# Mutating a minibinder against a Streptomyces hemerythrin domain protein

The target was a hemerythrin domain-containing protein from Streptomyces.

Target sequence: MTDRGGYLIAELTADHRALEELLVRLHVANVPRDRRRSADELTVAVVRHTLAEQHHLHPAVRLYVPDGETVVEREARSRTRTESLLEALEGEPPGGAGFRSLLAGLRRAMTEHVREQEELLFPRVTASLATRQLRRLGERVRQDGARARHTADLSPPPTPLAGTAVSLVDRAHLVLTGRTASRPHPHG

Starting binder: MSLFDIDIEGMSPEEVKELLRKLGAAYKELKEALKVVKDEYDRLVIKFLMYEIEDVMEELEAL

Co-folded model of the target and the binder:
């Protein structure tokens, strides 16, 4: 018997565990090159995960979860905060106190996102969608992930291109979707 | 309305054909909407509905 509420949810939860492992690896990295590499791996993994949410979770929430539009707006703000912190990490020397401060903020943002989804949103998604919807969406998440891994040479460049203002976040979006990111950027 | 609320196993062959025609027409309308709709979240909902239509059509064609 398949997991009745967990196909989509199980795939997204597994992504959360993988992201948390990458955060631990980044947190314990002692050498600046290892910190940069771990941060870049985390950035790509976050973009891959948030694309899966945008494509397969958020439309279902908007269509089927009560008050789903408000939920998706909150999710979009969480995404914007997380990606802004990742972009700031990209621009910060990895050996300094500024990098550690941004990492602490990133860990808090990601921990809050994970808890809000797993404790509050995912139970509502399970209650609001049919089991075969959850299964089909889970299959689509797996298929998207398999295509990304199958093109293993799609790693973003280790250094963003100066002058073009193309961040690793934006680069990862382009590689994974064929399009640049369509998210709001926080600009004062 | 969720397309997964439809009980397709109780349908006659004539009802299946008519539903396939309606789903195909709806799919084409959604595809045309993608040409003009610019908001990214709205576009993702349209694509999601197109996937749901594909899923139901695959089930109907397996009958």
């Amino acid at each position: 018997m398949t997991d009745r509420g967990g196909y989509l949810i199980a795939e997204l939860t597994a992504d959360h565990r993988a992201l948390e492992e990458l955060l631990v690896r980044l947190h314990v990295a002692n050498v600046p090159r290892d910190r940069r590499r771990s941060a870049d791996e985390l950035t790509v993994a976050v973009v891959r995960h948030t694309l899966a949410e945008q494509h397969h979770l958020h439309p279902a929430v908007r269509l089927y979860v009560p008050d789903g539009e408000t939920v998706v707006e909150r999710e979009a703000r969480s995404r914007t905060r997380t990606e802004s912190l990742l972009e700031a990490l990209e621009g910060e020397p990895p050996g300094g106190a500024g990098f550690r401060s941004l990492l602490a903020g990133l860990r808090r943002a990601m921990t809050e996102h994970v808890r809000e989804q797993e404790e509050l949103l995912f139970p509502r998604v399970t209650a609001s969608l049919a089991t075969r919807q959850l299964r089909r969406l889970g299959e689509r998440v797996r298929q998207d992930g398999a295509r990304a891994r199958h093109t293993a040479d799609l790693s973003p460049p280790p250094t963003p291109l100066a002058g073009t203002a193309v961040s690793l976040v934006d680069r990862a979006h382009l590689v994974l979707t064929g399009r640049t990111a369509s998210r709001p950027h926080p600009h004062g | 309305m969720s397309l997964f609320d439809i009980d397709i196993e109780g349908m006659s062959p004539e009802e299946v054909k008519e539903l396939l025609r309606k789903l195909g027409a709806a799919y084409k309308e959604l595809k045309e909407a993608l040409k003009v709709v610019k908001d990214e979240y709205d576009r993702l909902v349209i694509k999601f509905l197109m996937y749901e239509i594909e899923d139901v059509m695959e089930e109907l064609e397996a009958l």

All structures and outcomes here were computed predictions, not measurements.

## Tyr51Gln + Asp55Glu

In the starting binder, which served as the first template, Tyr51 lay against the target's Arg140, and Asp55 formed salt bridges with the target's Arg136 and Arg140. Mutating both was expected to hurt, and the binder could not be placed reliably. Losing the ring or lengthening the acid may have spoiled the fit around these arginines.

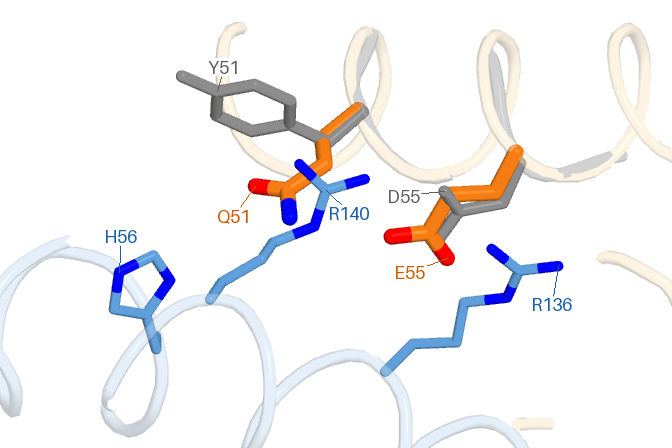
Tyr51Gln + Asp55Glu overlaid on the template's pose near His56, Arg136 and Arg140, with old side chains gray, new ones orange and target residues blue. Dashes in these pictures mark polar contacts in a single prediction; a bond that most other predictions lack is treated as absent in the text.

## Tyr41Phe

The binder's Tyr41 had a backbone hydrogen bond to the target's Arg62. With phenylalanine there, the design scored below the template and its placement was uncertain. Only a hydroxyl had gone, hinting that this position preferred a polar tip.

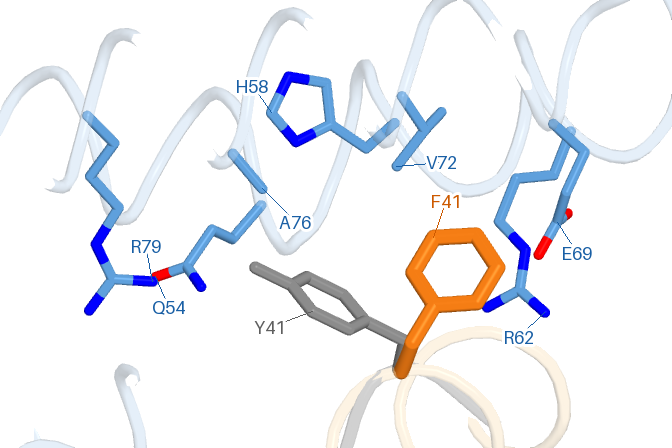
Tyr41Phe overlaid on the template's pose, near the target's Gln54, Arg62 and Glu69.

## Glu29Asp + Lys47Gln + Tyr51Asp

Binder residue Glu29 had no lasting contact, Lys47 sat near the like-charged target residue Arg179, and Tyr51 rested on the target's Arg140. The combination was expected to hurt and gave no dependable binding mode. Removing the ring was again a suspect, though not isolated.

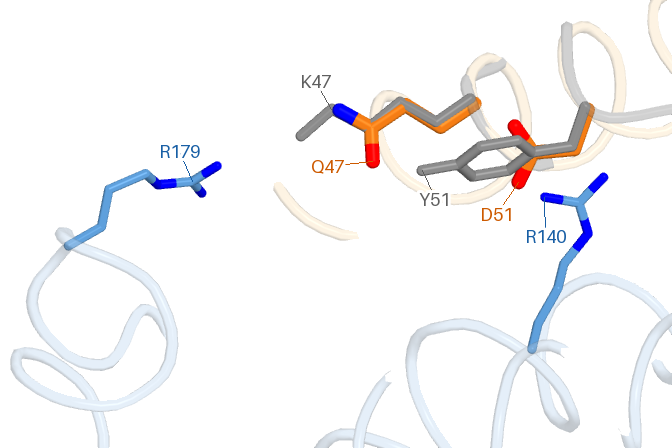
Lys47Gln and Tyr51Asp overlaid on the template's pose, with the target's Arg140 and Arg179.

## Leu44Lys + Val45Ile

The binder's Leu44 touched the target's Gln54 and His55, while Val45 nestled against the target's Pro59, Arg62 and Leu63. This pair scored below the template, with no clear docking position. Putting a charge in place of the packed leucine seemed the likelier cause, as isoleucine kept valine's hydrophobic character.

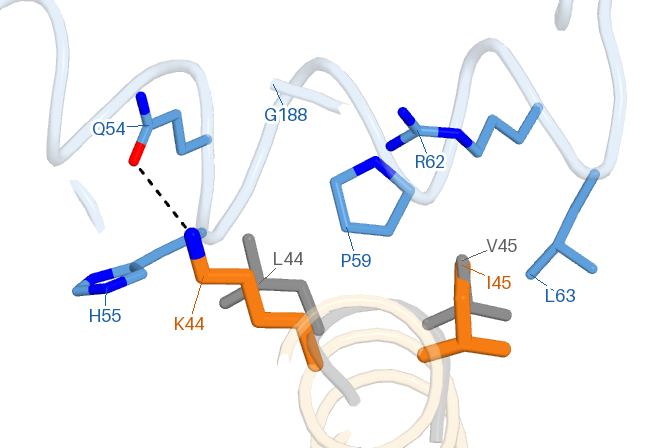
Leu44Lys + Val45Ile beside the target's Gln54, His55, Pro59, Arg62 and Leu63.

## Glu52Arg + Glu58Leu

Glu52 on the binder hydrogen-bonded to the target's Tyr64 and Gln133, and Glu58 paired with the target's Arg136. Replacing the two acids was expected to hurt. The complex became uncertain, plausibly because the binder now presented a more positive face to an arginine-rich surface.

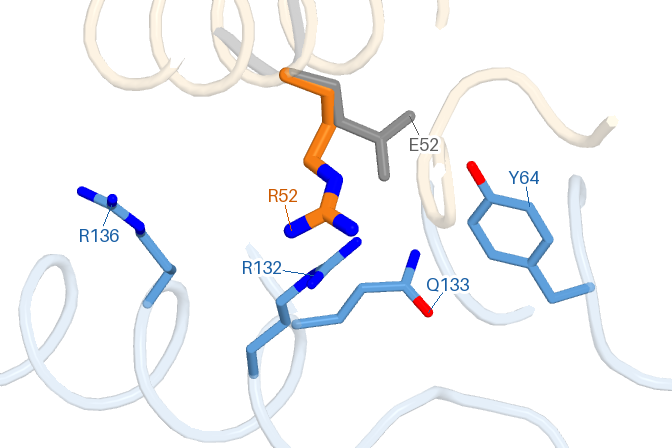
Glu52Arg overlaid on the template's pose, among the target's Tyr64, Arg132, Gln133 and Arg136.

## Phe48Ile + Glu59Asp

The binder's Phe48 sat against the target's Pro59, Ala60, Leu63 and Leu137, whereas Glu59 only grazed the target's Arg132 and Arg136. The design scored below the template and lacked a trustworthy pose. Isoleucine may have been too small to cover that hydrophobic patch, although the shorter acid could also have contributed.

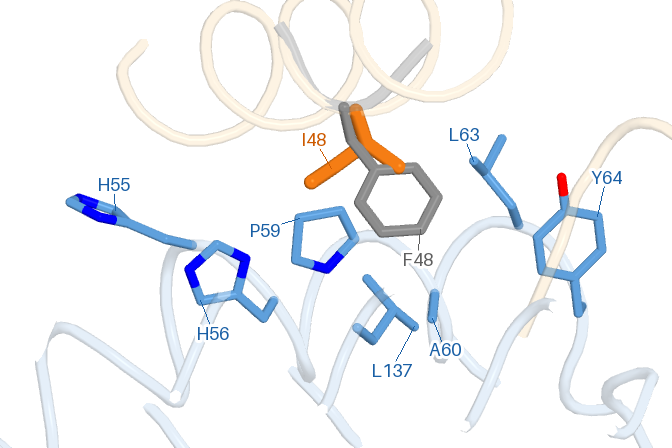
Phe48Ile overlaid on the template's pose, facing the target's Pro59, Ala60, Leu63 and Leu137.

## Tyr41Lys

This mutation put lysine at the binder position whose backbone bonded to the target's Arg62. It was expected to help, and the design became the template. The hydrogen bond survived and no new contact explained the gain, though the result fitted a preference for a polar tip.

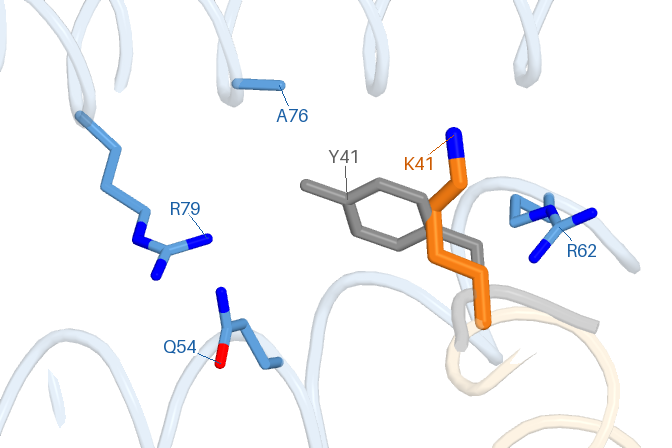
Tyr41Lys with the target's Gln54, Arg62, Ala76 and Arg79.

## Phe48His + Glu58Gly

On the binder, Phe48 covered the hydrophobic patch around the target's Leu63, and Glu58 formed a salt bridge with the target's Arg136. The design scored far below the template and could not be docked with confidence. Histidine probably suited the patch poorly, while glycine removed a charge and may have loosened the helix.

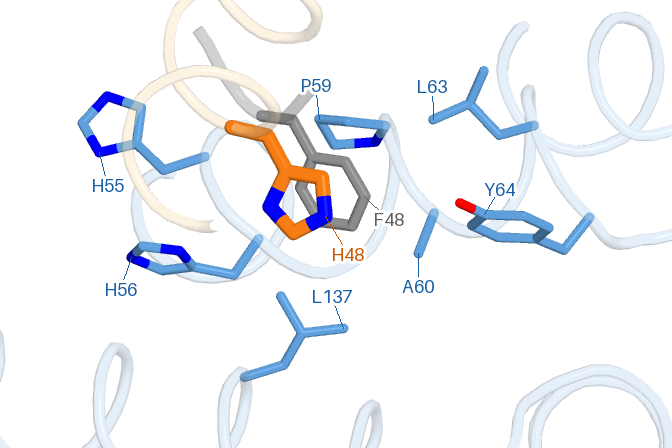
Phe48His near the target's Pro59, Ala60, Leu63 and Leu137.

## Asp42Glu

The binder's Asp42 formed a salt bridge with the target's Arg62. Lengthening it left the design about level with the template, which was kept. Glu42 held no persistent contact, but the binder's Lys41 now leaned on that arginine, perhaps offsetting the loss.

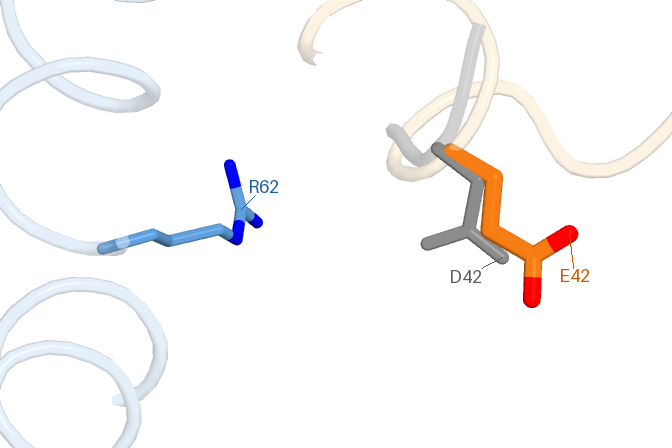
Asp42Glu beside the target's Arg62.

## Leu20Lys + Ala26Ser + Glu29Lys

These residues lay in the binder's first helix, and none touched the target consistently. Together, the mutations scored above the template and were carried forward. The new side chains made no stable contacts either, so the interface offered no direct explanation.

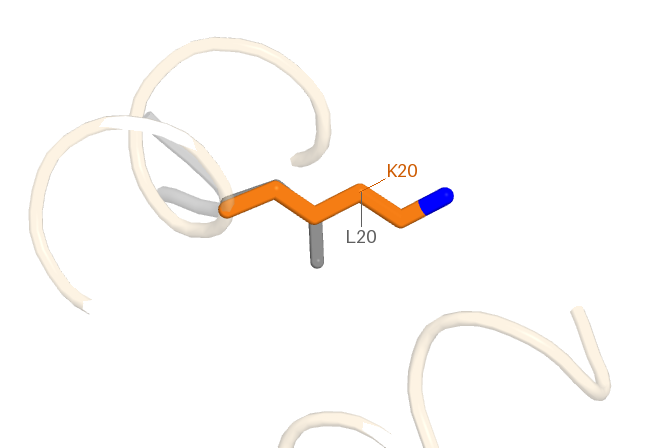
Leu20Lys, with no target residue close enough to show.

## Glu32Lys + Tyr51Asn

The binder's Glu32 had no regular partner on the target, while Tyr51 lay against the target's Arg140. Changing both was expected to hurt badly, and no reliable pose emerged. An aromatic ring can stack against arginine's flat charged group, a fit that asparagine probably could not reproduce.

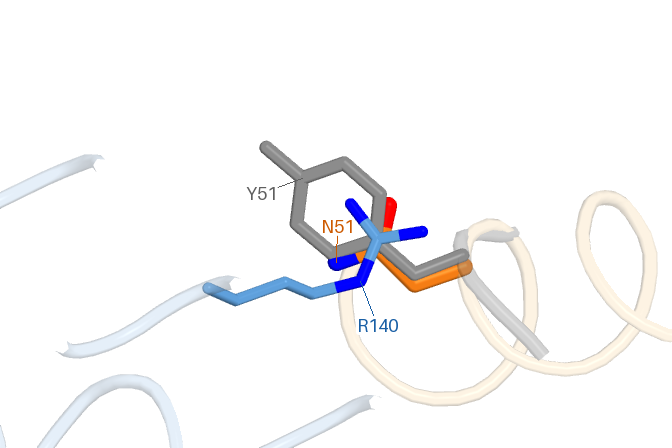
Tyr51Asn overlaid on the template's pose, next to the target's Arg140.

## Val45Ile + Lys47Gln

Val45 on the binder touched the target's Pro59, Arg62 and Leu63, and Lys47 by now had no consistent contact. This design scored above the template and replaced it.

Ile45 kept the same neighbors, perhaps filling the space better, and Gln47 remained unengaged. Elsewhere, the binder's Lys41 gained a salt bridge with the target's Glu69, and Tyr51 reached the target's His56. Neither mutation could take sole credit, but both had appeared in lower-scoring designs, which shifted suspicion onto their earlier companions.

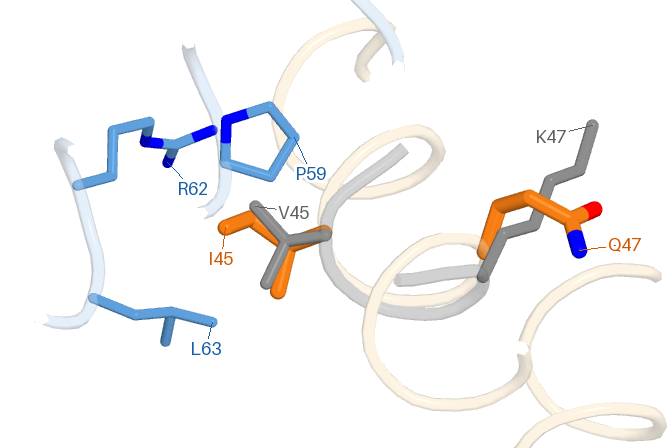
Val45Ile + Lys47Gln, with the target's Pro59, Arg62 and Leu63.

## Ser2Thr + Ile6Tyr

In the binder's N-terminal loop, Ser2 rested on the target's Tyr64 and Ile6 brushed the target's Arg132. The pair was expected to hurt.

Thr2 kept its contact and Tyr6 added a backbone hydrogen bond to the target's Arg132. However, the binder's Glu59 lost a salt bridge with the target's Arg136, and Lys41 came near the positive charge of the target's Arg62. Those shifts may have outweighed the new bond.

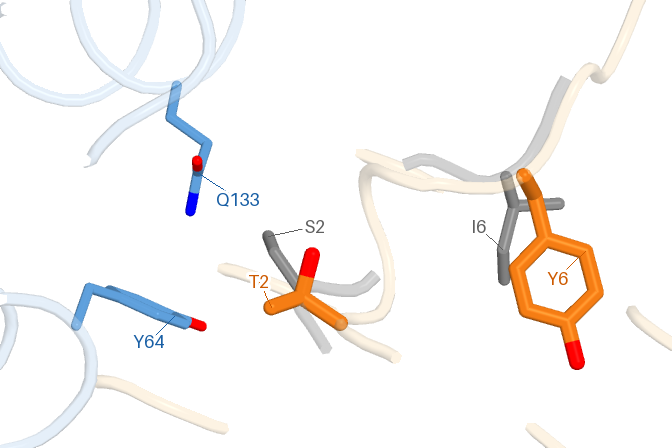
Ser2Thr + Ile6Tyr, with the target's Tyr64 and Gln133.

## Phe4Leu + Glu59Ser

The binder's Phe4 lay across the target's Arg132 and Gln133, with a backbone hydrogen bond to that arginine. Glu59 formed salt bridges with the target's Arg132 and Arg136. The design scored far below the template.

Leu4 kept only the glutamine contact, Ser59 offered hydrogen bonds in place of salt bridges, and Lys41 lost its backbone bond to the target's Arg62. Both mutations likely loosened the hold on the target's Arg132.

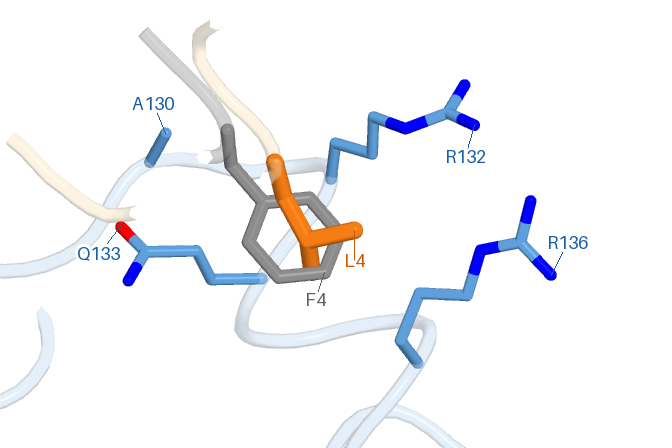
Phe4Leu near the target's Ala130, Arg132, Gln133 and Arg136.

## Leu49Phe + Tyr51Val + Glu54Tyr

Binder residue Leu49 skimmed the target's Leu63, Tyr51 contacted the target's His56 and Arg140, and Glu54 paired with that same arginine. These mutations were expected to hurt substantially, and the binding mode was unresolved. Stripping both ring and counter-charge from the target's Arg140 was a plausible cause.

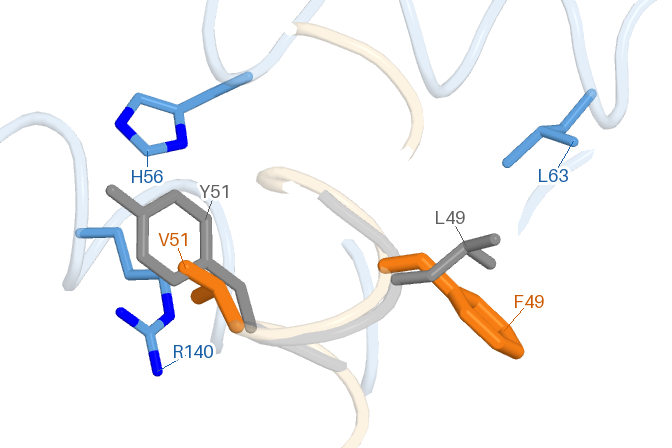
Leu49Phe and Tyr51Val overlaid on the template's pose, with the target's His56, Leu63 and Arg140.

## Lys41Phe + Glu52Val + Glu54Lys

The binder's Lys41 engaged the target's Arg62, Glu69 and Glu73. Glu52 hydrogen-bonded to the target's Tyr64 and Gln133, and Glu54 paired with the target's Arg140. The design fell far below the template, with no credible placement. Each mutation removed a well-matched polar group, and Lys54 may also have repelled the arginine.

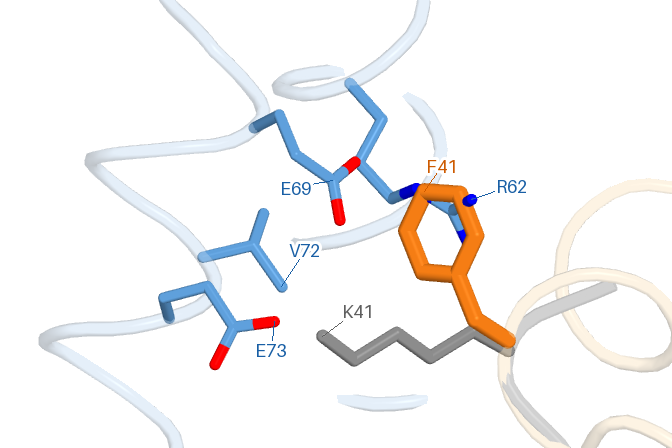
Lys41Phe overlaid on the template's pose, near the target's Arg62, Glu69, Val72 and Glu73.

## Lys22Ser + Leu49Lys

The binder's Lys22 had no lasting contact, and Leu49 only just reached the target's Leu63. This pair was expected to help and became the template. Ser22 stayed unengaged, while Lys49 settled against the target's leucine. Lysine's hydrocarbon stem may have supplied packing while its charge stayed in water, though neither mutation was tested alone.

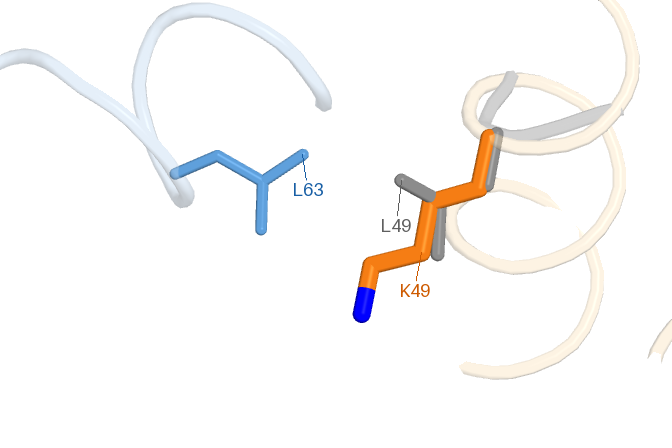
Leu49Lys beside the target's Leu63.

## Met57Leu

Met57, in the binder's second helix, made no regular contact with the target. Leucine there scored about the same, so the template stayed. It found no partner either, consistent with a position outside the interface.

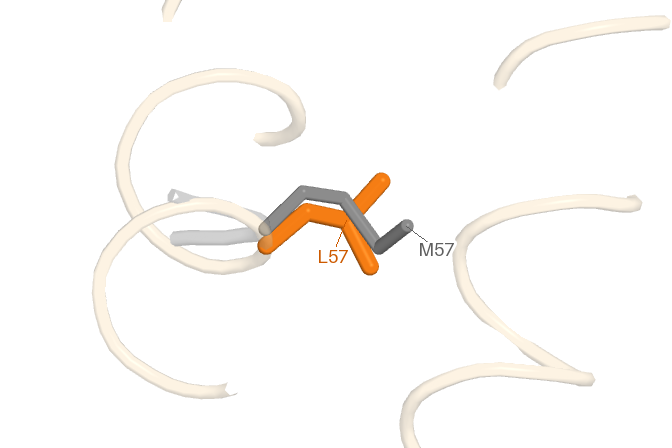
Met57Leu, with no target residue near enough to draw.

## What the predictions favored

The best design carried Leu20Lys + Lys22Ser + Ala26Ser + Glu29Lys + Tyr41Lys + Val45Ile + Lys47Gln + Leu49Lys. It scored far above the start, with a confidently predicted interface.

Final binder: MSLFDIDIEGMSPEEVKELKRSLGASYKKLKEALKVVKDEKDRLIIQFKMYEIEDVMEELEAL

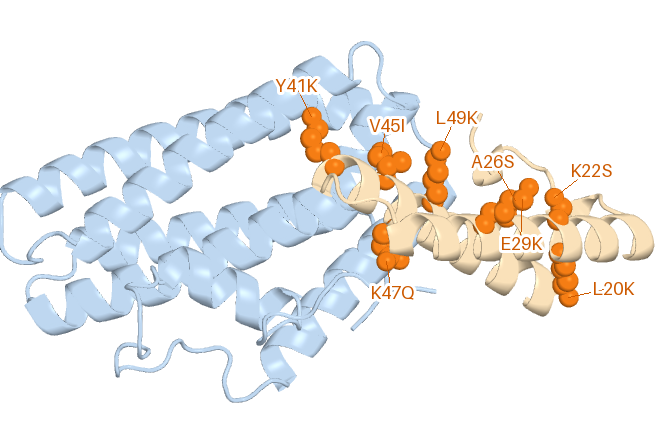
The final complex, with the target pale blue, the binder pale orange and mutated side chains as orange spheres.

The predictions favored a hydrophobic center on the binder's second helix: Phe48 over the target's Pro59, Ala60, Leu63 and Leu137, flanked by Leu44 and Ile45, with Lys49 tolerated alongside. At binder position 41 they preferred lysine, within reach of the target's Glu69.

They also favored meeting the target's arginines with rings and acids. The binder's Phe4 lay on the target's Arg132 and Tyr51 on its Arg140, while the binder's Glu54, Asp55, Glu58 and Glu59 supplied salt bridges across the target's Arg132, Arg136 and Arg140. Glu52 added hydrogen bonds to the target's Tyr64 and Gln133.

Most evidence came from combined mutations, so individual roles remained inferences. Still, the predictions argued against replacing the binder's rings at 4, 48 and 51, putting phenylalanine at 41 or lysine at 44, and neutralizing or reversing the acids along this arginine-rich surface.